Biochemist: The target is the YopX protein domain-containing protein: MTHLHYRVWDGERMHYWDDEGVSLTIESDGSWFLWHAFGVGWVVYSDDKDAVLMWGTGVKDDEEKMIYPGDVVEYETRNLVQAFGGDGPEYLLERRIICSFGGKHNVPCGFLGNLKVIGNEYENPGLLEAAE

The starting minibinder is: NRRSRHRSPRERRAEEREELRERIAEGMVIMKEYLRDHGLDPEEVLAADDLSQYEEPIADAVALLRAKMEELEALQ

Predicted structure:
Amino acid sequence: MTHLHYRVWDGERMHYWDDEGVSLTIESDGSWFLWHAFGVGWVVYSDDKDAVLMWGTGVKDDEEKMIYPGDVVEYETRNLVQAFGGDGPEYLLERRIICSFGGKHNVPCGFLGNLKVIGNEYENPGLLEAAE
Amino acid sequence: NRRSRHRSPRERRAEEREELRERIAEGMVIMKEYLRDHGLDPEEVLAADDLSQYEEPIADAVALLRAKMEELEALQ
């Protein structure tokens, strides 16, 4: 049986599917709520102001961390100019914010190395603006 | 026995041309994979007249590729 990898942003904290005591209920009308069994009385509802439910992309980074929409990943990519004999290092660091659309995602692939989640847009707003 | 033959100017140009062709082909594989990974159509990008619509790594690499193609033509 495969686990459903999810996380929920409540506006202040991120909650993961494998956090102790966490349960997610999805109703037939598409609404959902997240329970924290050991945090008695704490609930995140789908219609809370900043509540976001995210499903894992199914791809893990090189440290075996599941990649979710909203994650910022850092990786080494081939330097295209150097590949054609130009100046510079063979690899460059690149950052990307991960998105999902209709079951597809933009997790980097191809000629790259050292893929790592370095934060996400909820816990680390502006992380991409600091990239360089 | 048979001594190693020095390559003629014609043979040297042919070898240089083939080496350059191979270099371009290798870089092209890398570039096309890079472009696809960034949500771009390689045929569209490689044919574009206005490279300013693309980020610098792409624009610079396409310009360098075009210079290499001109160099290849000059070795005919």

Structural biologist: Every structure and binding effect we discuss is a computational prediction, not a measurement.

Biochemist: Can the binder's I30V/M31L/P57L variant out-bind the starting design?

Structural biologist: No, it is predicted to fall short, so the start stays. In the binder's first helix, I30 lies against target R78, A83 and F111, and the shorter valine here loses F111. L31 adds target L80 to its F84 contact, and L57, in the third helix, also settles against L80. The lost aromatic contact may outweigh those gains, but no swap is isolated.

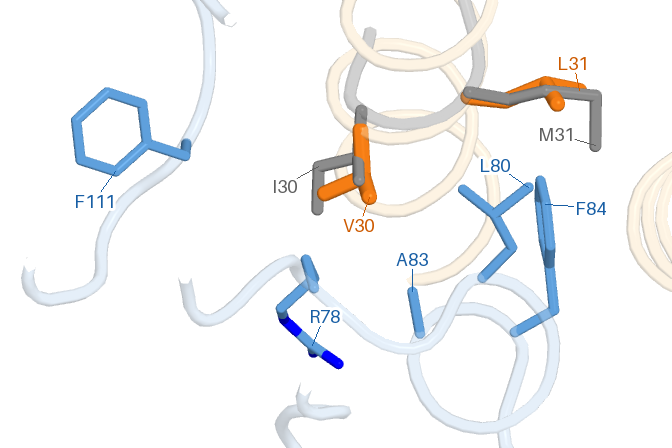
I30V and M31L near target R78, L80, A83, F84 and F111, with old side chains gray, new ones orange and target residues blue. Here and below, any dashes link polar atoms that lie close in one sampled model; the text goes by what most predictions agree on, which may be fewer bonds.

Biochemist: How do you rate P57L/E70A as a change to binding?

Structural biologist: Beneficial, by prediction, and this becomes the best design so far. P57 only grazes target L80 and V81, whereas leucine rests against V81 and L92, and binder A61 gains V81 too. Position 70 has no lasting contact either way. Leucine's longer reach plausibly suits this hydrophobic patch, though E70A could contribute.

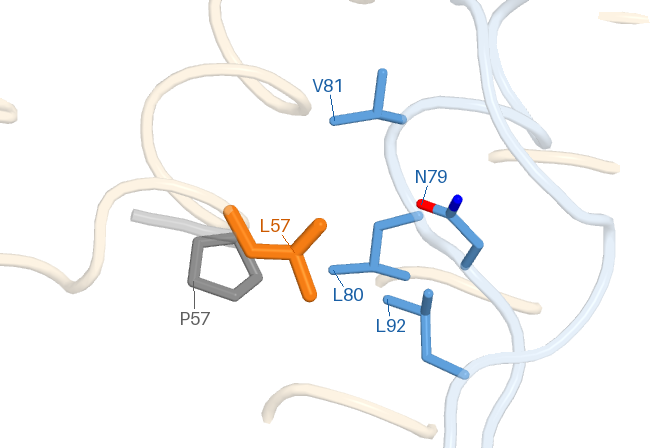
P57L beside target N79, L80, V81 and L92.

Biochemist: Could V29A/Y34W/L57F weaken the interaction?

Structural biologist: Yes, it is expected to, and the swaps are dropped. Position 29 brushes target F111 before and after. W34 keeps target L80 and adds a hydrogen bond to T77. F57 spreads across target N79, L80, V81 and L92, while binder A61 loses V81. Bigger rings touch more, so the contacts don't readily explain the decline.

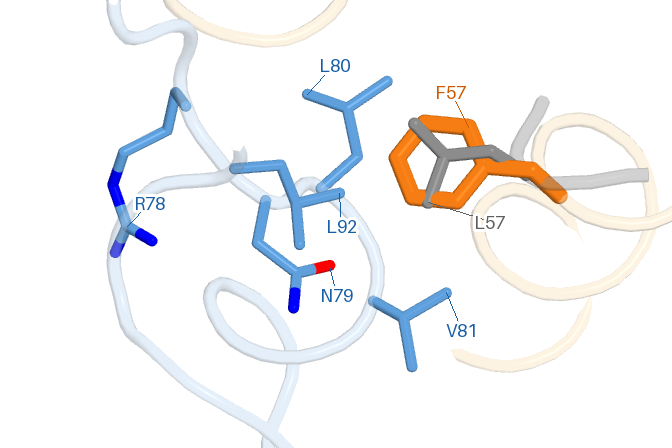
L57F beside target R78, N79, L80, V81 and L92.

Biochemist: Is binding diminished in the R23Q/D60N variant?

Structural biologist: No, predicted binding is enhanced, and both swaps carry forward. In the first helix, R23 has no stable contact, while glutamine lightly meets target A83, F84 and G85. Position 60 skims target V81 either way. Binder L57 gains target L80, and binder A61 loses V81. Both swaps remove a charge at the interface's edge, which may help, but these small shifts leave the cause unclear.

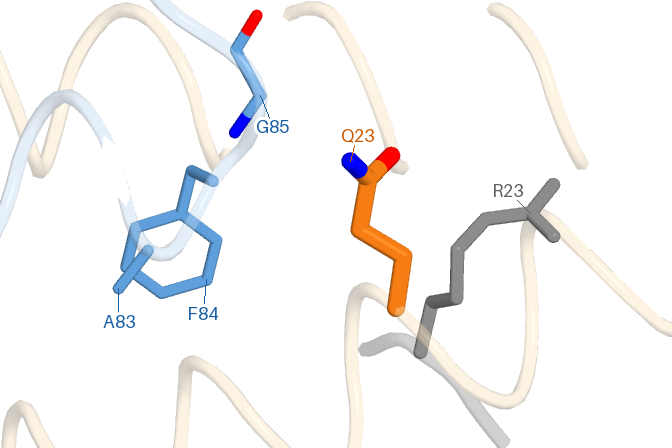
R23Q beside target A83, F84 and G85.

Biochemist: Is E26F/I30V/M31L likely to strengthen binding?

Structural biologist: No, modelled binding weakens, so nothing is kept. F26 reaches target R78 and A83, where glutamate had no firm contact, and L31 again adds L80. But V30 again lets go of target F111. Both designs pairing V30 with L31 show that loss, suggesting that packing elsewhere doesn't make up for it.

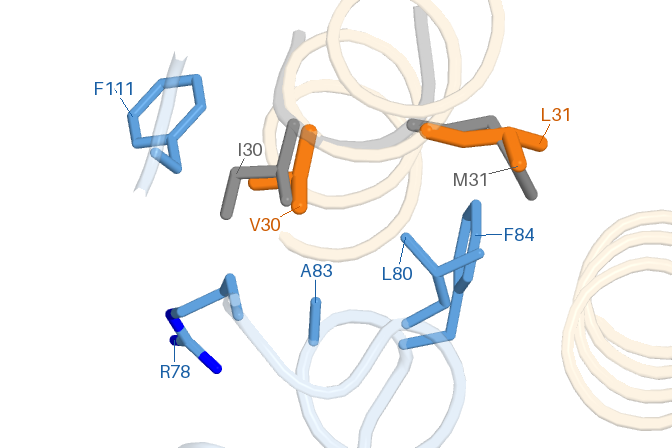
I30V and M31L with target R78, L80, A83, F84 and F111.

Biochemist: Is Q23H/K68S neutral as far as binding goes?

Structural biologist: No, it's predicted to be very detrimental and is discarded. Q23 and the third helix's K68 both sit lightly against target F84, and the variant has no reliable placement on the target. Perhaps those flexible side chains shelter F84 better than a rigid ring and a short serine, but such faint contacts hardly explain so large a drop.

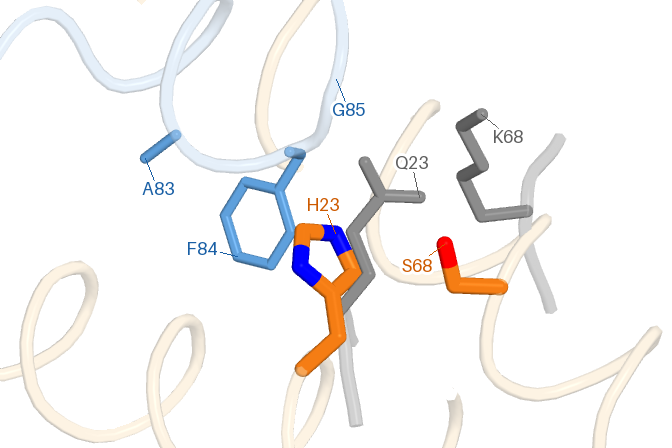
Q23H and K68S near target A83, F84 and G85.

Biochemist: Can L64F/K68I out-bind the best design so far?

Structural biologist: No, it falls far short in the prediction and is set aside. L64 nestles against target V81 and F84, with K68 at F84's edge. No dependable arrangement emerges afterward. Phenylalanine may be too bulky for leucine's space, although isoleucine at 68 could also matter.

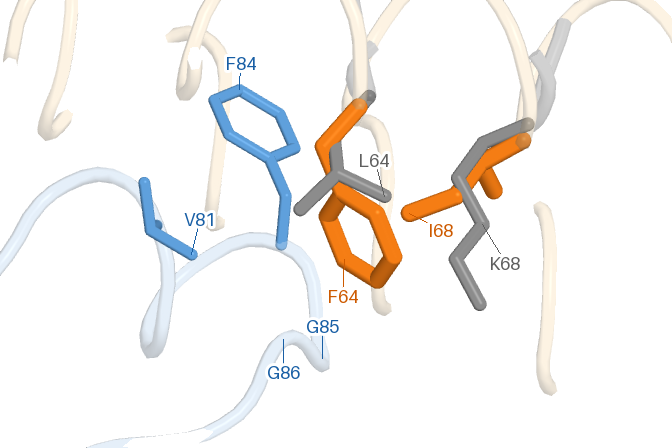
L64F and K68I, overlaid on the earlier design's pose, with target V81, F84, G85 and G86.

Biochemist: How would you rate R3D/E26F/L65G?

Structural biologist: Very harmful to predicted binding, so none stays. Neither R3, in a loop, nor E26 holds onto the target, but L65 leans on target F84. The variant's position is uncertain. Glycine removes that side chain and tends to destabilize helices, making it a plausible culprit among the three.

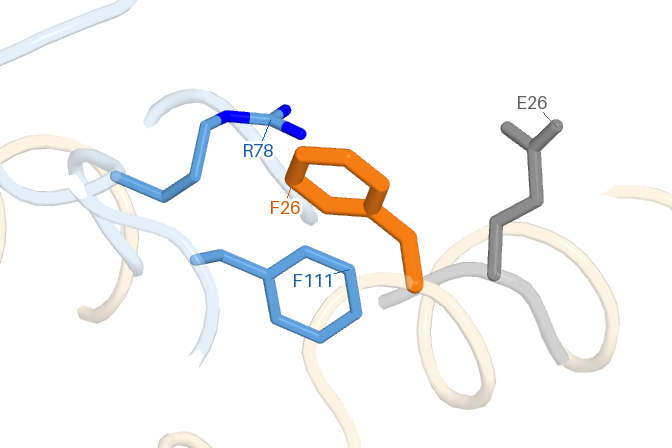
E26F, overlaid on the earlier design's pose, with target R78 and F111.

Biochemist: Could I30Y/H38K weaken the interaction?

Structural biologist: Unlikely; computed binding stays similar, and the best design so far stands. Y30 keeps target R78 and F111 but loses A83. H38 hydrogen-bonds to target E94 and R96, whereas lysine forms a salt bridge with E94 while bringing its positive charge near R96. Binder Q23 gains a hydrogen bond to target A83's backbone, binder M31 and Y34 pick up L80 and E94 respectively, and binder L57 loses L80. Gains and costs seem to cancel.

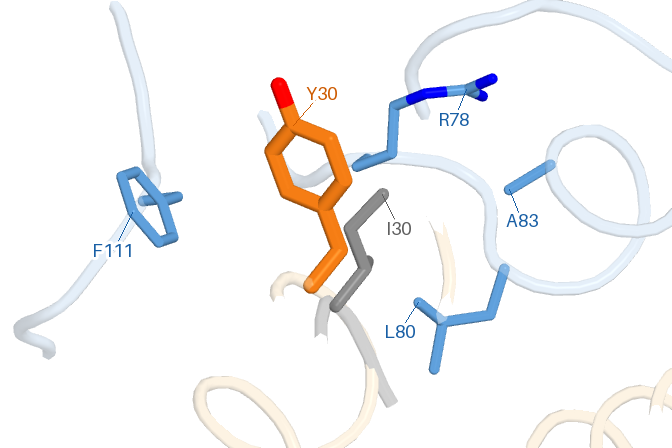
I30Y beside target R78, L80, A83 and F111.

Biochemist: Is binding diminished with Q23K/L57I?

Structural biologist: Yes, predicted binding is diminished, so Q23 and L57 remain. K23 retains only a glancing contact with target A83. Where leucine presses on target L80 and L92, isoleucine merely skims the patch. Branching nearer the backbone may fit less well, and the restored positive charge at 23 may also cost something.

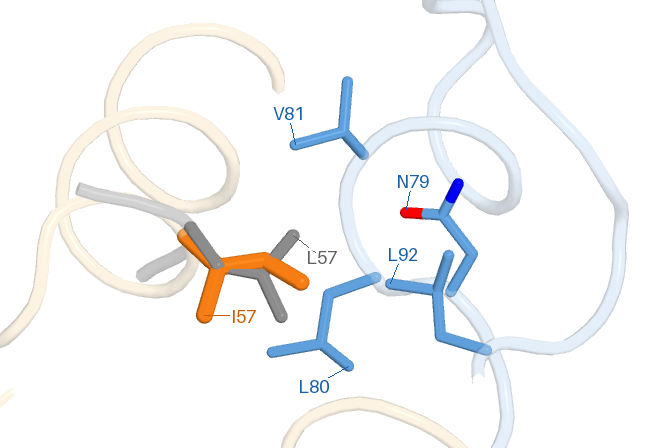
L57I beside target N79, L80, V81 and L92.

Biochemist: Is I30V/L64E likely to strengthen binding?

Structural biologist: No, it is expected to weaken it greatly, and the pair is rejected. No trustworthy complex emerges. Valine trims the side chain facing target R78, A83 and F111, but I suspect the glutamate more: burying a charge against target V81 and F84 would mean stripping away its water.

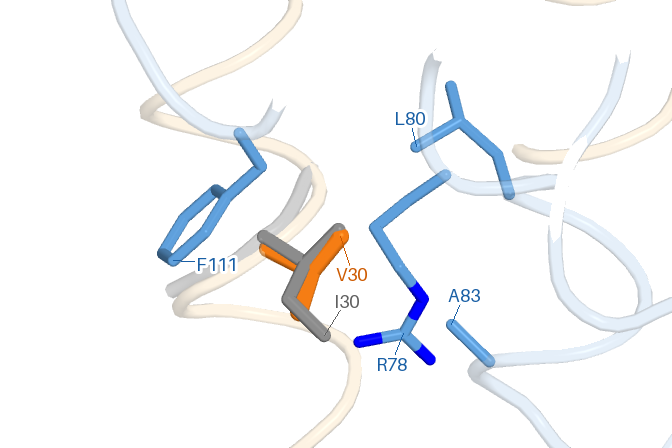
I30V beside target R78, L80, A83 and F111.

Biochemist: Is G27Y/L64Y a neutral change?

Structural biologist: No, it's computed to be highly detrimental, and neither is retained. G27, in the first helix, just meets target A83 and F84, while L64 covers V81 and F84. Two tyrosines could overcrowd that target helix, though the variant can't be placed well enough to tell.

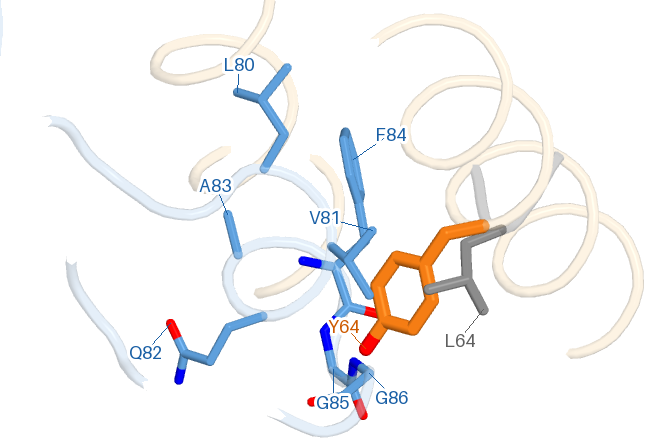
L64Y, overlaid on the earlier design's pose, with target L80 through G86.

Biochemist: Can L64F/K68Y out-bind the best design so far?

Structural biologist: No, its predicted binding falls far short, and it is dropped. L64's fit against target V81 and F84 gives way to an unresolved interface. F64 now fares badly with two different partners at 68, which points toward crowding at 64, although both designs also lose K68.

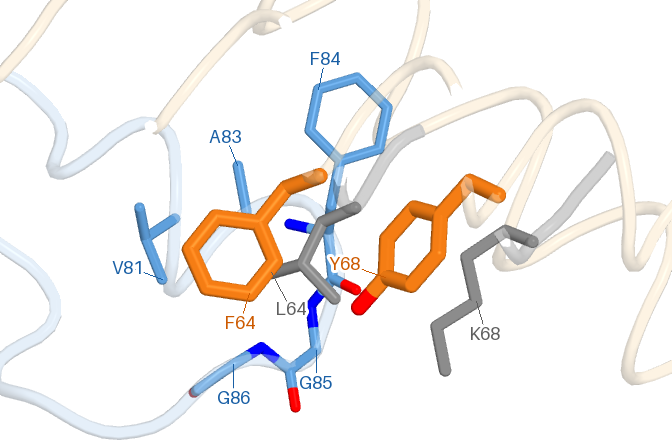
L64F and K68Y, overlaid on the earlier design's pose, with target V81, A83, F84, G85 and G86.

Biochemist: How does L64K/L65Q rate?

Structural biologist: Severely harmful, the prediction says, so both leucines stay. Together they cover target F84, with L64 also on V81. The new contacts can't be read reliably, but a charged and a polar side chain would presumably be poor partners for that oily surface.

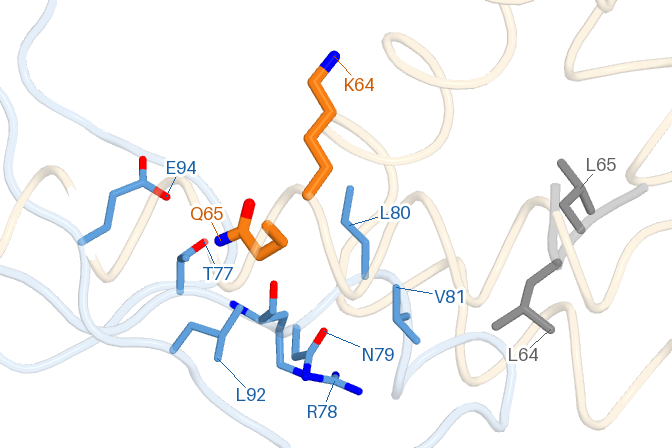
L64K and L65Q, overlaid on the earlier design's pose, with target T77 through V81, L92 and E94.

Biochemist: Could V29S/I30T weaken the interaction?

Structural biologist: Yes, it is predicted to weaken it sharply and isn't kept. V29 and I30 both rest on target F111. S29 loses regular contact, and T30 holds only target R78. Binder E33 also slips off F111, and binder L57 off L80. Small polar side chains apparently can't supply the hydrophobic seat that F111 needs.

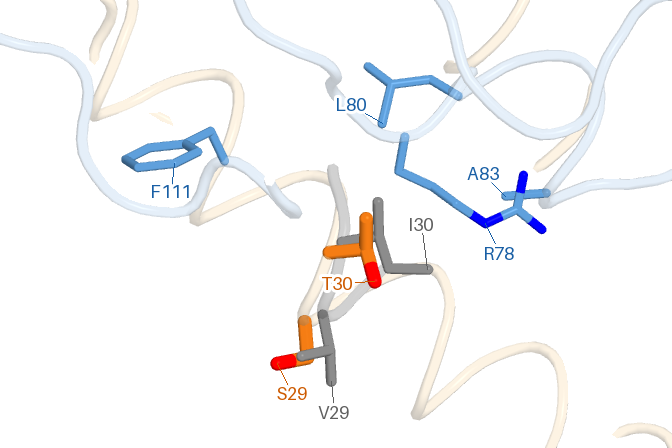
V29S and I30T near target R78, L80, A83 and F111.

Biochemist: Is binding diminished in M28F/Y34L/D37P?

Structural biologist: Yes, modelled binding is greatly diminished, and all three are discarded. M28 grazes target F84, and Y34 lies on L80. D37 makes a salt bridge and a backbone hydrogen bond with target R96, contacts P108 and C109, and hydrogen-bonds to C109's backbone. The variant has no credible docking position. Proline removes the carboxylate and may distort the first helix, though the other swaps could share the blame.

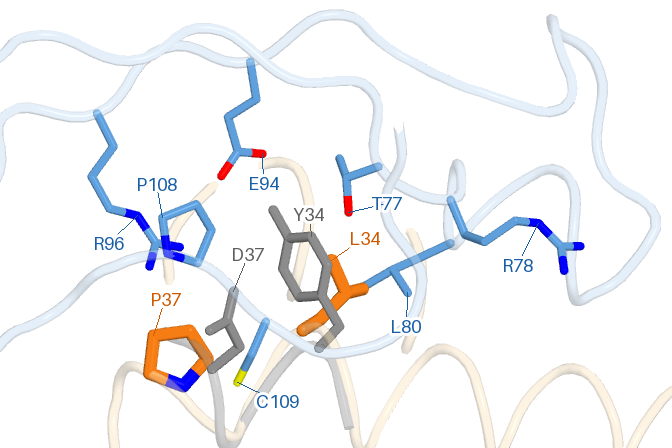
Y34L and D37P, overlaid on the earlier design's pose, with target T77, R78, L80, E94, R96, P108 and C109.

Biochemist: Is I30V/E55S/L65M likely to strengthen binding?

Structural biologist: Yes, that is the prediction, and all three carry forward. This time, with M31 in place, V30 keeps target R78, A83 and F111. M65 stays on target F84, and loop position 55 has no persistent contact either way. Binder M31, Y34 and A61 gain target L80, E94 and V81 respectively. A smaller valine and a flexible methionine may let the helices settle closer, but no single swap can take the credit.

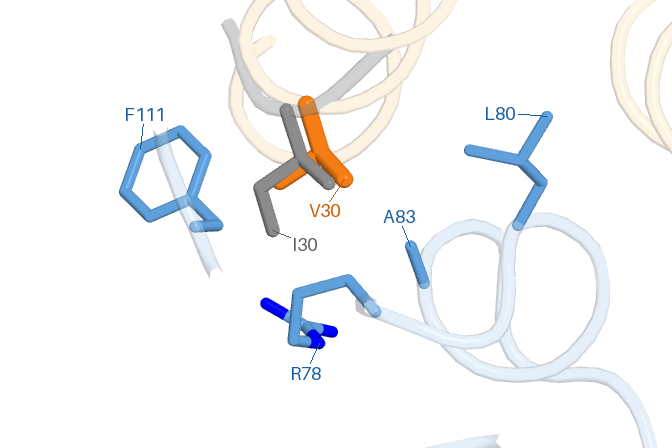
I30V with target R78, L80, A83 and F111.

Biochemist: Which design is best overall?

Structural biologist: The one carrying R23Q/I30V/E55S/P57L/D60N/L65M/E70A. It is predicted to bind far better than the start, with a confidently modelled interface. Its sequence is: NRRSRHRSPRERRAEEREELREQIAEGMVVMKEYLRDHGLDPEEVLAADDLSQYSELIANAVALMRAKMAELEALQ

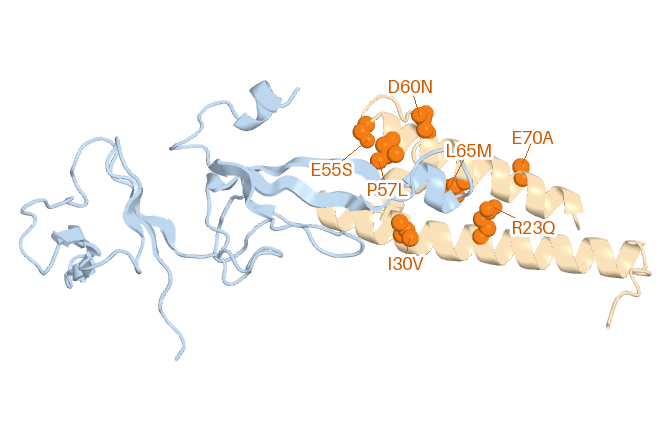
The whole final complex, with the target pale blue, the binder pale orange and side chains that differ from the start as orange spheres.

Biochemist: So what does this target want from a binder?

Structural biologist: The predictions favor a fitted, nonaromatic hydrophobic face against target L80, V81, F84 and L92. On the binder, that means leucine at 57 and 64, alanine at 61, methionine at 31, and methionine or leucine at 65, with neutral Q23 at the edge. They also favor keeping target F111 covered by binder V29, E33 and a hydrophobic residue at 30, where valine serves when it still reaches F111. The polar side rests on binder Y34 bonding to target E94, binder H38 bridging E94 and R96, and binder D37 holding R96 and the C109 backbone.

Since the swaps come in groups, the warnings are inferences. The predictions disfavor aromatic or charged residues at 64, glycine or glutamine at 65, small polar residues at 29 and 30, bulk at 27 and proline at 37. Every design that replaces binder K68 also fares much worse, so it is best left alone.